# Fitting a nanobody to a SiaC family protein

Let us begin with the surface our binder covers. It takes in parts of two helices, a loop and neighboring strands, with several glutamates on the helices and lysines on the strands. It belongs to our target, a SiaC family regulatory phosphoprotein domain-containing protein from Chlorobiales.

Here is the target sequence: MNNLSVNPTKTTPQISFNADSGVLEVSGQSYPESAVEFYQPIMDWLNQFFSNSTKQVELNFKLNYFNTSSSKCILNILRLFEKAHAEGKPVKVNWYHHEADEQMQETGEEFAEHLTMPFKVISFK

And here is our starting binder, a nanobody of 115 residues: QVQLVESGGGLVQAGGSLRLSCAASGFTVRSYNMAWYRQAPGKEREWVAAISRRLGITKYADSVKGRFTISRDNAKNTVYLQMNSLKPEDTAVYYCYVDVDRDYWGQGTQVTVSA

Backbone model:
């Protein structure tokens, strides 16, 4: 299947999903006017990926900001990975935050404690 | 140094029960999502059960749901897998797993279920 690549804009993150490596990345910031419309192609790609592959997939979030509507879409992505994990698919999530960004750290921690798939909260300078 | 040591495997008749233990060191079991996997001869390693950090939310593979229970004892830094109503198809080496700074697997413990 093809990779998914979406260039960042002022209000939307960069999407870099590599089907061959299983390394999936969401980076930058997210406050699109319609989060549902922005994230729908991402959900469609993920559903197709999990239908066609049993390889390990690693989802990396490197976000410095996102609004409430994006937060709901991000949670839907995480729930899709949790479902794949419950079906026996090898998934991992890495949630990156700047060491000084306590709010982003706490958000990642809150997601992690409600999910059972491998989920790490990783600080960087 | 992160280490996982499984124990409690053995030979049991179909319909029997076993409790597996995963003693952890080098990290706190409460702070990480942890899981059990198993590998039968000639098959790929498959996920069995997981428990979430802090809250202890549990999830199970469909093949074991209702028969197996994952649990955690934070004071002993140990994760358990209670296996009830065992079937011959549960025969496998069972592994404890955690992702701390990298993947860590225990040495495994053999479970053999005879008809």
């Amino acid at each position: 299947m093809n990779n998914l690549s979406v260039n960042p804009t002022k209000t939307t993150p960069q999407i870099s999903f590599n089907a061959d490596s299983g390394v999936l990345e969401v980076s930058g910031q997210s406050y699109p006017e319609s989060a549902v419309e922005f994230y729908q192609p991402i959900m469609d790609w993920l559903n197709q990926f999990f239908s066609n592959s049993t390889k390990q997939v690693e989802l990396n979030f490197k976000l410095n900001y996102f609004n409430t509507s994006s937060s709901k879409c991000i949670l839907n992505i995480l729930r899709l990975f949790e479902k794949a994990h419950a079906e026996g698919k090898p998934v991992k999530v890495n949630w990156y935050h700047h060491e000084a960004d306590e709010q982003m750290q706490e958000t990642g921690e809150e997601f992690a404690e409600h999910l059972t798939m491998p989920f790490k909260v990783i600080s960087f300078k | 140094q992160v280490q996982l040591v499984e124990s409690g495997g053995g030979l049991v008749q179909a319909g029997g029960s076993l409790r597996l233990s995963c003693a952890a060191s080098g990290f706190t079991v409460r702070s990480y999502n942890m899981a059990w996997y198993r590998q039968a001869p000639g098959k790929e390693r498959e996920w069995v059960a997981a428990i979430s950090r802090r809250l202890g939310i549990t999830k199970y593979a469909d093949s074991v749901k209702g028969r197996f229970t994952i649990s955690r004892d934070n004071a002993k830094n140990t994760v358990y897998l209670q296996m009830n109503s065992l079937k011959p198809e549960d025969t496998a080496v069972y592994y404890c797993y955690v992702d701390v700074d990298r993947d860590y697997w225990g040495q495994g413990t053999q479970v053999t279920v005879s008809a």

Numbering runs sequentially along each chain, without an antibody scheme. Every structure and binding outcome you will meet is computed, and none is measured.

In each trial, a script makes one or two replacements in the best design so far, which I call the parent sequence. Keep an eye on the nanobody's binding loops, CDR1, CDR2 and CDR3. At the outset, the nanobody has no reliably predicted position on the target.

## Trial 1: T58V and V100P

Together, T58V in CDR2 and V100P in CDR3 weaken predicted binding. Valine removes threonine's hydroxyl while keeping its branched shape, and proline restricts the loop backbone. Neither design can be placed with confidence, so contacts cannot explain the loss, and we keep the starting sequence.

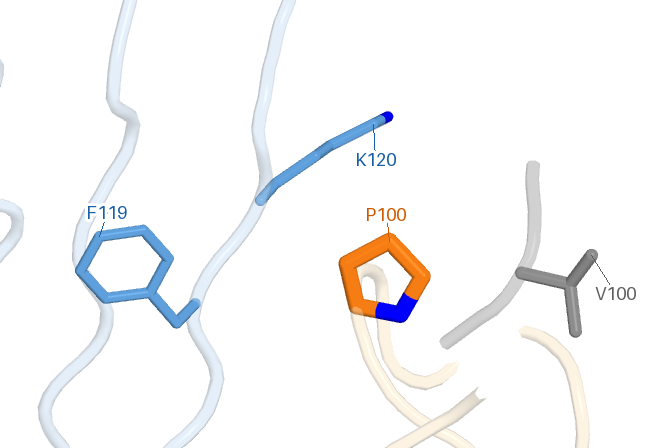
V100P is shown near target F119 and K120, with the old binder laid onto the new pose, the old side chain gray, the new one orange and target residues blue. In every panel, a dashed line is a polar contact in that particular model; the discussion ignores those that don't recur across predictions.

## Trial 2: L55R and K59T

With L55R and K59T, both in CDR2, the direction of predicted binding is downward. The pair puts a positive charge where a hydrophobic leucine sits and removes one farther along the loop. The binding position remains uncertain, and we cannot assign the loss to either replacement.

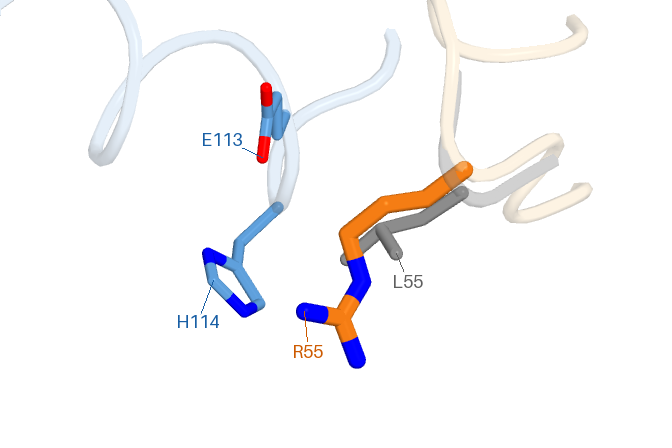
L55R is shown with target E113 and H114.

## Trial 3: R53T and Y97N

R53T in CDR2 with Y97N in CDR3 is predicted to bind more loosely than the parent sequence. Both trade large side chains for small polar ones. That may leave less surface for packing, but we have no dependable complex in which to check.

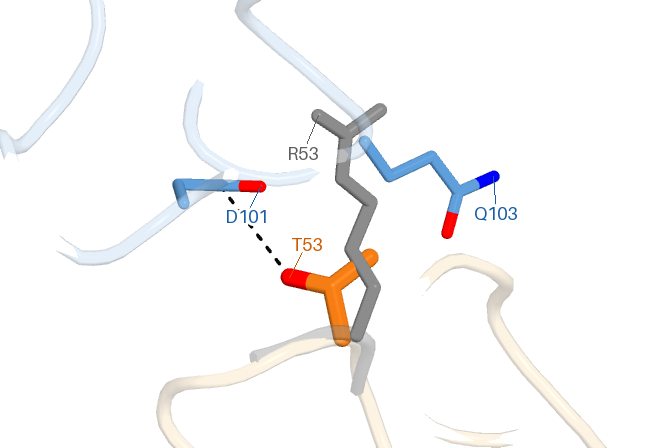
R53T is shown with target D101 and Q103, the old binder laid onto the new pose.

## Trial 4: L55K

Grafting L55K onto the parent sequence loosens its modelled grip on the target. This time a positive charge enters CDR2 position 55 with no accompanying change. We can say that leucine is preferred to lysine here, although no trustworthy contacts tell us why.

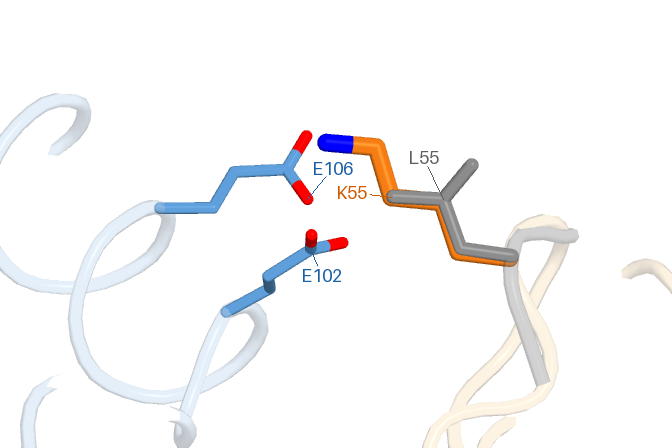
L55K is shown with target E102 and E106, the old binder laid onto the new pose.

## Trial 5: V100A

Following V100A, the target is expected to be bound less well than by the parent sequence. Alanine trims this CDR3 side chain to a methyl group. The nanobody still finds no settled position, so the reason stays open.

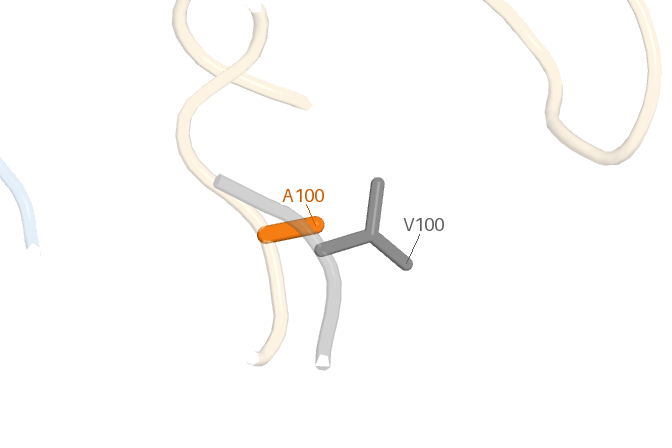
V100A is shown with the old binder laid onto the new pose and no target residue close enough to draw.

## Trial 6: R54L

R54L weakens computed binding to the target. CDR2 gives up a long, positive side chain for a hydrophobic one. Losing that charge could matter against a glutamate-rich surface, but without a reliable placement this is only a guess.

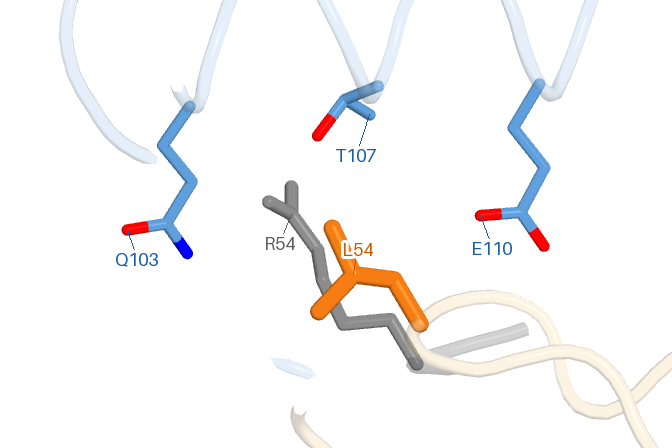
R54L is shown with target Q103, T107 and E110, the old binder laid onto the new pose.

## Trial 7: L55R and D99F

For L55R in CDR2 with D99F in CDR3, predicted binding moves downward. One position gains a positive charge, while the other trades an acid for an aromatic ring. There are no dependable contacts to read, and the pairing hides what phenylalanine would do alone. Our parent sequence is still the starting design.

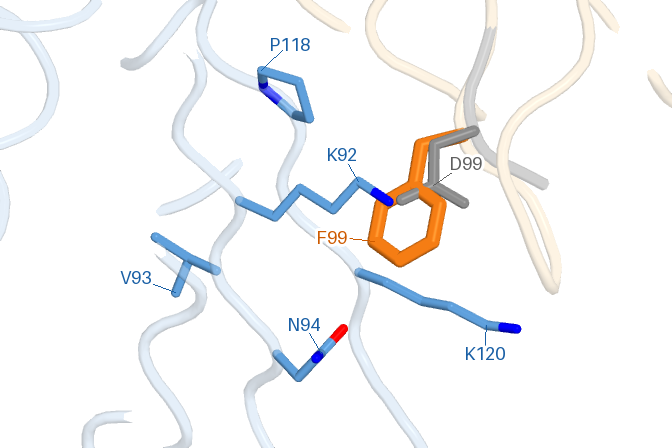
D99F is shown with target K92, V93, N94, P118 and K120.

## Trial 8: D99Y

D99Y comes out far tighter than the parent sequence in the prediction, and we now have a confidently placed complex. In CDR3, Y99 rests against target K92, P118 and K120 and forms a hydrogen bond to target N94.

Why might a ring suit a site between lysines better than an acid does? Remember that lysine carries its charge at the end of a long hydrocarbon stem. Those stems and the proline plausibly offer a nonpolar surface that aspartate covers poorly. We carry D99Y forward.

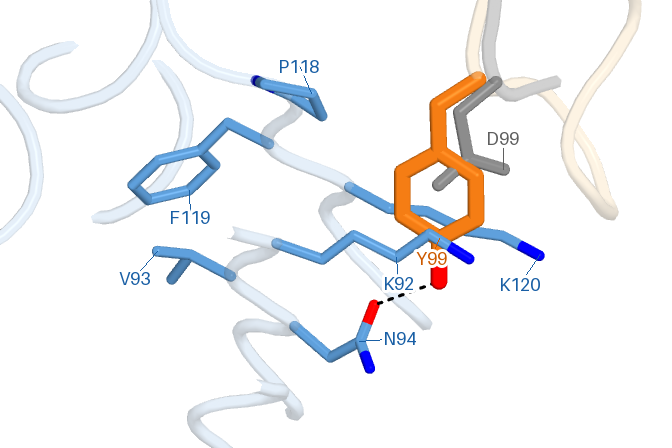
D99Y is shown with target K92, V93, N94, P118, F119 and K120.

## Trial 9: R30Y and L55K

Adding R30Y and L55K to the parent sequence greatly loosens its predicted grip. Position 30, in CDR1, makes no consistent target contact with either side chain. In CDR2, K55 lies against target E113 and H114 as leucine does, and even adds a hydrogen bond to H114. Meanwhile, binder R53 loses its packing against target E113, which may contribute. Notice that a new hydrogen bond does not guarantee a better design. Neither replacement is kept.

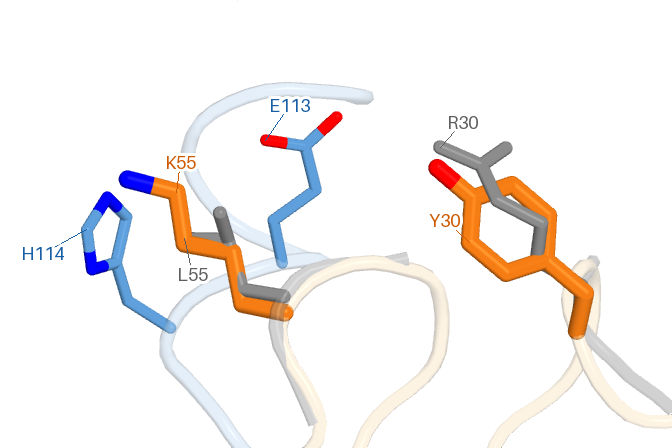
L55K and R30Y are shown with target E113 and H114.

## Trial 10: N33L and S52R

After N33L and S52R, the target is expected to be bound far less well. In the parent sequence, N33 of CDR1 hydrogen-bonds to the backbone of target L115 and M117 and touches T116. S52 of CDR2 hydrogen-bonds to the backbone of target E113 and sits against E113 and T116.

Leucine's side chain cannot make such bonds, and arginine is much bulkier than serine. The variant loses its reliable placement, suggesting that at least one of these small polar residues is needed for a close fit.

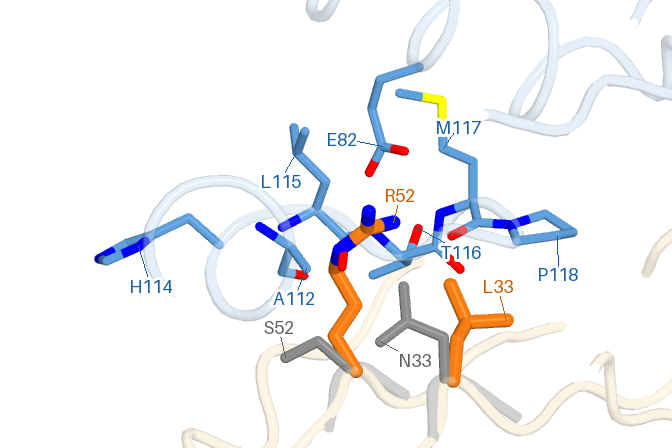
S52R and N33L are shown with target E82, A112 and H114 through P118, the variant laid onto the earlier design's pose.

## Trial 11: T58Y and K59Y

T58Y and K59Y, both in CDR2, sharply weaken predicted binding. T58 only grazes target T116, whereas K59 lies against it and forms a salt bridge with target E82. With the two tyrosines, the complex becomes uncertain. The lost charge pair is a reasonable suspect, though added bulk at either position could also matter.

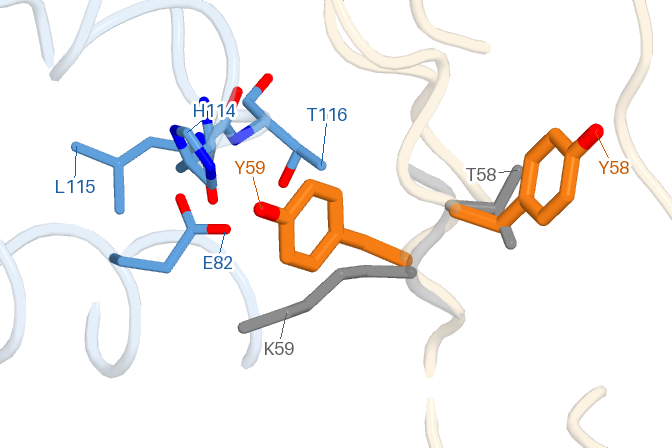
K59Y and T58Y are shown with target E82, H114, L115 and T116, the variant laid onto the earlier design's pose.

## Trial 12: L55K

With L55K alone, now in the parent sequence carrying Y99, computed binding heads steeply downward. Lysine keeps leucine's contacts with target E113 and H114, and binder I57 gains contact with H114, so the contacts do not explain the drop. Perhaps this spot in CDR2 shields a charge from water at too high a cost. A nearby glutamate, you see, is not always an invitation for lysine.

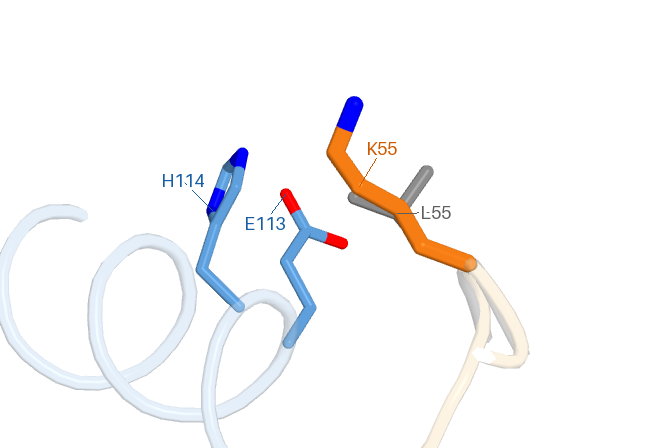
L55K is shown with target E113 and H114.

## Trial 13: R53W and R54K

The CDR2 pair R53W and R54K is predicted to bind far more loosely than the parent sequence. Tryptophan preserves the packing of R53 against target A112 and E113, but loses its salt bridge to E109 and its hydrogen bond to the F119 backbone. At binder position 54, lysine stays against target E113 and shifts the salt bridge from E109 to E113. Binder I57 also picks up target H114.

Neither position now pairs with target E109, a plausible cause of the loss, although we cannot separate the two replacements.

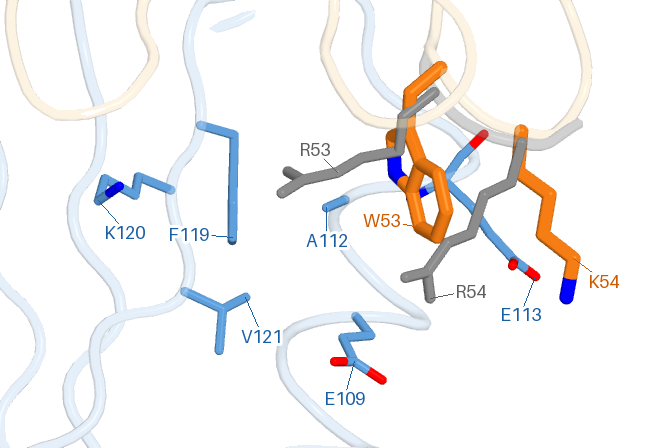
R53W and R54K are shown with target E109, A112, E113, F119, K120 and V121.

## Trial 14: Y99H

Putting Y99H into the parent sequence greatly loosens its modelled grip. Tyrosine covers target K92, P118 and K120 and bonds to N94, but with histidine the nanobody can no longer be placed reliably. A ring alone seems insufficient at this CDR3 position, perhaps because histidine is too polar for the surface beneath it. We keep Y99.

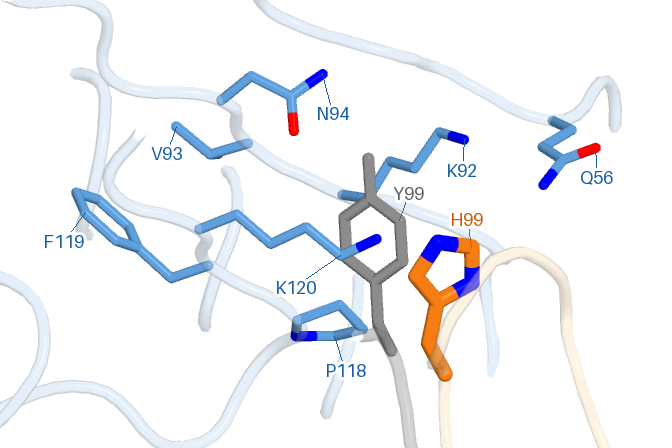
Y99H is shown with target Q56, K92, V93, N94, P118, F119 and K120.

## Trial 15: V100D and D101E

Following V100D and D101E in CDR3, the target is expected to be bound better than by the parent sequence. Both positions face target K120. V100 makes a backbone hydrogen bond to it, and D100 makes a salt bridge instead. D101 only brushes that lysine, while the longer E101 settles against it.

Elsewhere, binder Y32 gains a hydrogen bond to target K120, and Y99 adds packing against target N94. Fuller engagement of the lysine may explain the gain, but neither replacement can claim it alone. Both go forward.

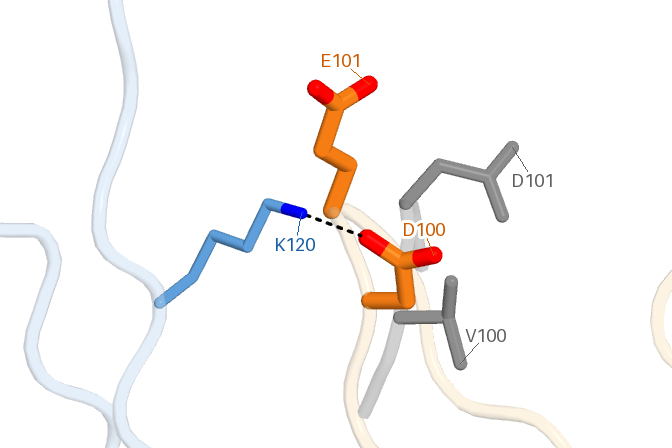
V100D and D101E are shown with target K120.

## Trial 16: K59L and Y97R

K59L in CDR2 and Y97R in CDR3 together weaken predicted binding by a wide margin. In the parent sequence, K59 pairs with target E82 and touches T116, while Y97 rests on target P118. Leucine cannot form that salt bridge, and arginine puts a charge in place of a ring well suited to proline. Either could explain why the binding position becomes uncertain, and we keep neither.

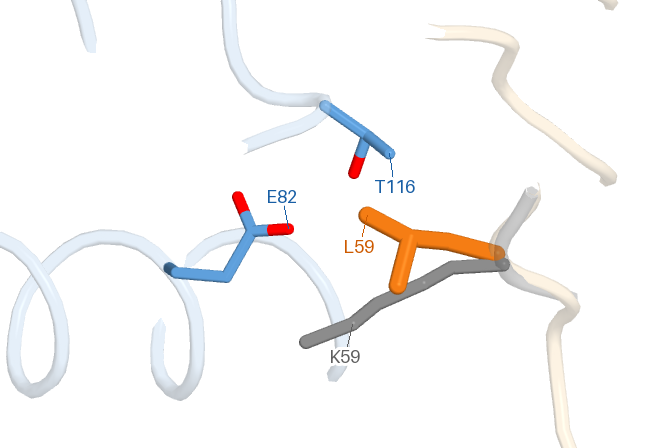
K59L is shown with target E82 and T116, the variant laid onto the earlier design's pose.

## Trial 17: Y99L and D100V

With Y99L and D100V in CDR3, the direction of predicted binding is upward. L99 keeps the packing against target K92, P118 and K120 and gives up tyrosine's contacts with N94. Restoring V100 exchanges the salt bridge to target K120 for a glancing touch. Binder Y32 loses its hydrogen bond to that lysine, while E101 gains a backbone hydrogen bond to it.

So the bond to N94 and the salt bridge are dispensable in this combination. I infer that nonpolar fit matters most at position 99, though neither replacement is tested alone. Both are kept.

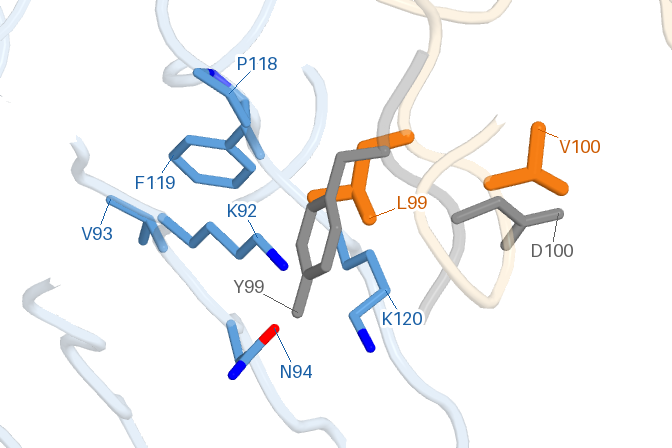
Y99L and D100V are shown with target K92, V93, N94, P118, F119 and K120.

## What this target wants from a binder

Our best design overall is this sequence: QVQLVESGGGLVQAGGSLRLSCAASGFTVRSYNMAWYRQAPGKEREWVAAISRRLGITKYADSVKGRFTISRDNAKNTVYLQMNSLKPEDTAVYYCYVLVERDYWGQGTQVTVSA

It differs from the start only by D99L and D101E, yet it has a confidently modelled interface and far better predicted binding.

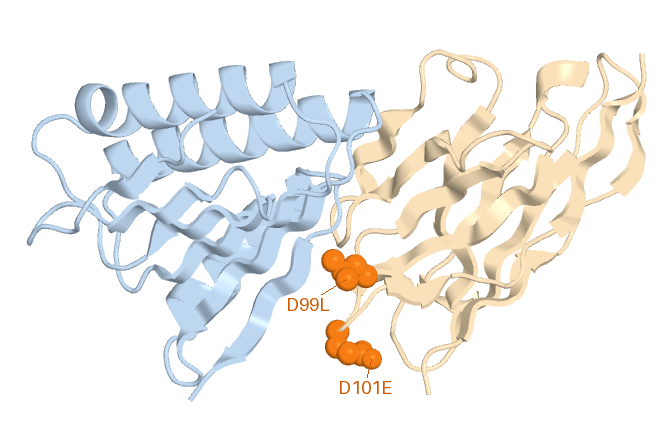
The whole final complex is shown with the target pale blue, the binder pale orange and the side chains that differ from the start as orange spheres.

The clearest lesson is at binder position 99, where the predictions favor a sizable, largely nonpolar side chain against target K92, P118 and K120. Tyrosine and leucine both appear in improved designs, aspartate and histidine fare much worse, and phenylalanine remains unresolved because it is tried only alongside L55R. Nearby, the favored design has Y97 on target P118, E101 bonding to target K120 and D103 forming a salt bridge with target K92.

Across the target's helices, the predictions favor keeping positive charges at particular CDR2 positions. In the final complex, R53 pairs with target E109, R54 with E106 and E113, and K59 with E82. Position 55 does best as leucine, against target E113 and H114. Small, polar N33 and S52 bond to the target's backbone. Binder A50 touches target T116 and framework W47 covers target H85 and A86, though neither is tested.

As for what to avoid, the predictions argue against a positive charge at binder position 55. Mostly from paired replacements, they also discourage replacing N33 and S52 with nonpolar or bulky residues, removing the ring at 97, and stripping the charge from 53, 54 or 59. They favor a binder that pairs with the target's glutamates, hydrogen-bonds to its loop backbone and lays a nonpolar side chain between its lysines.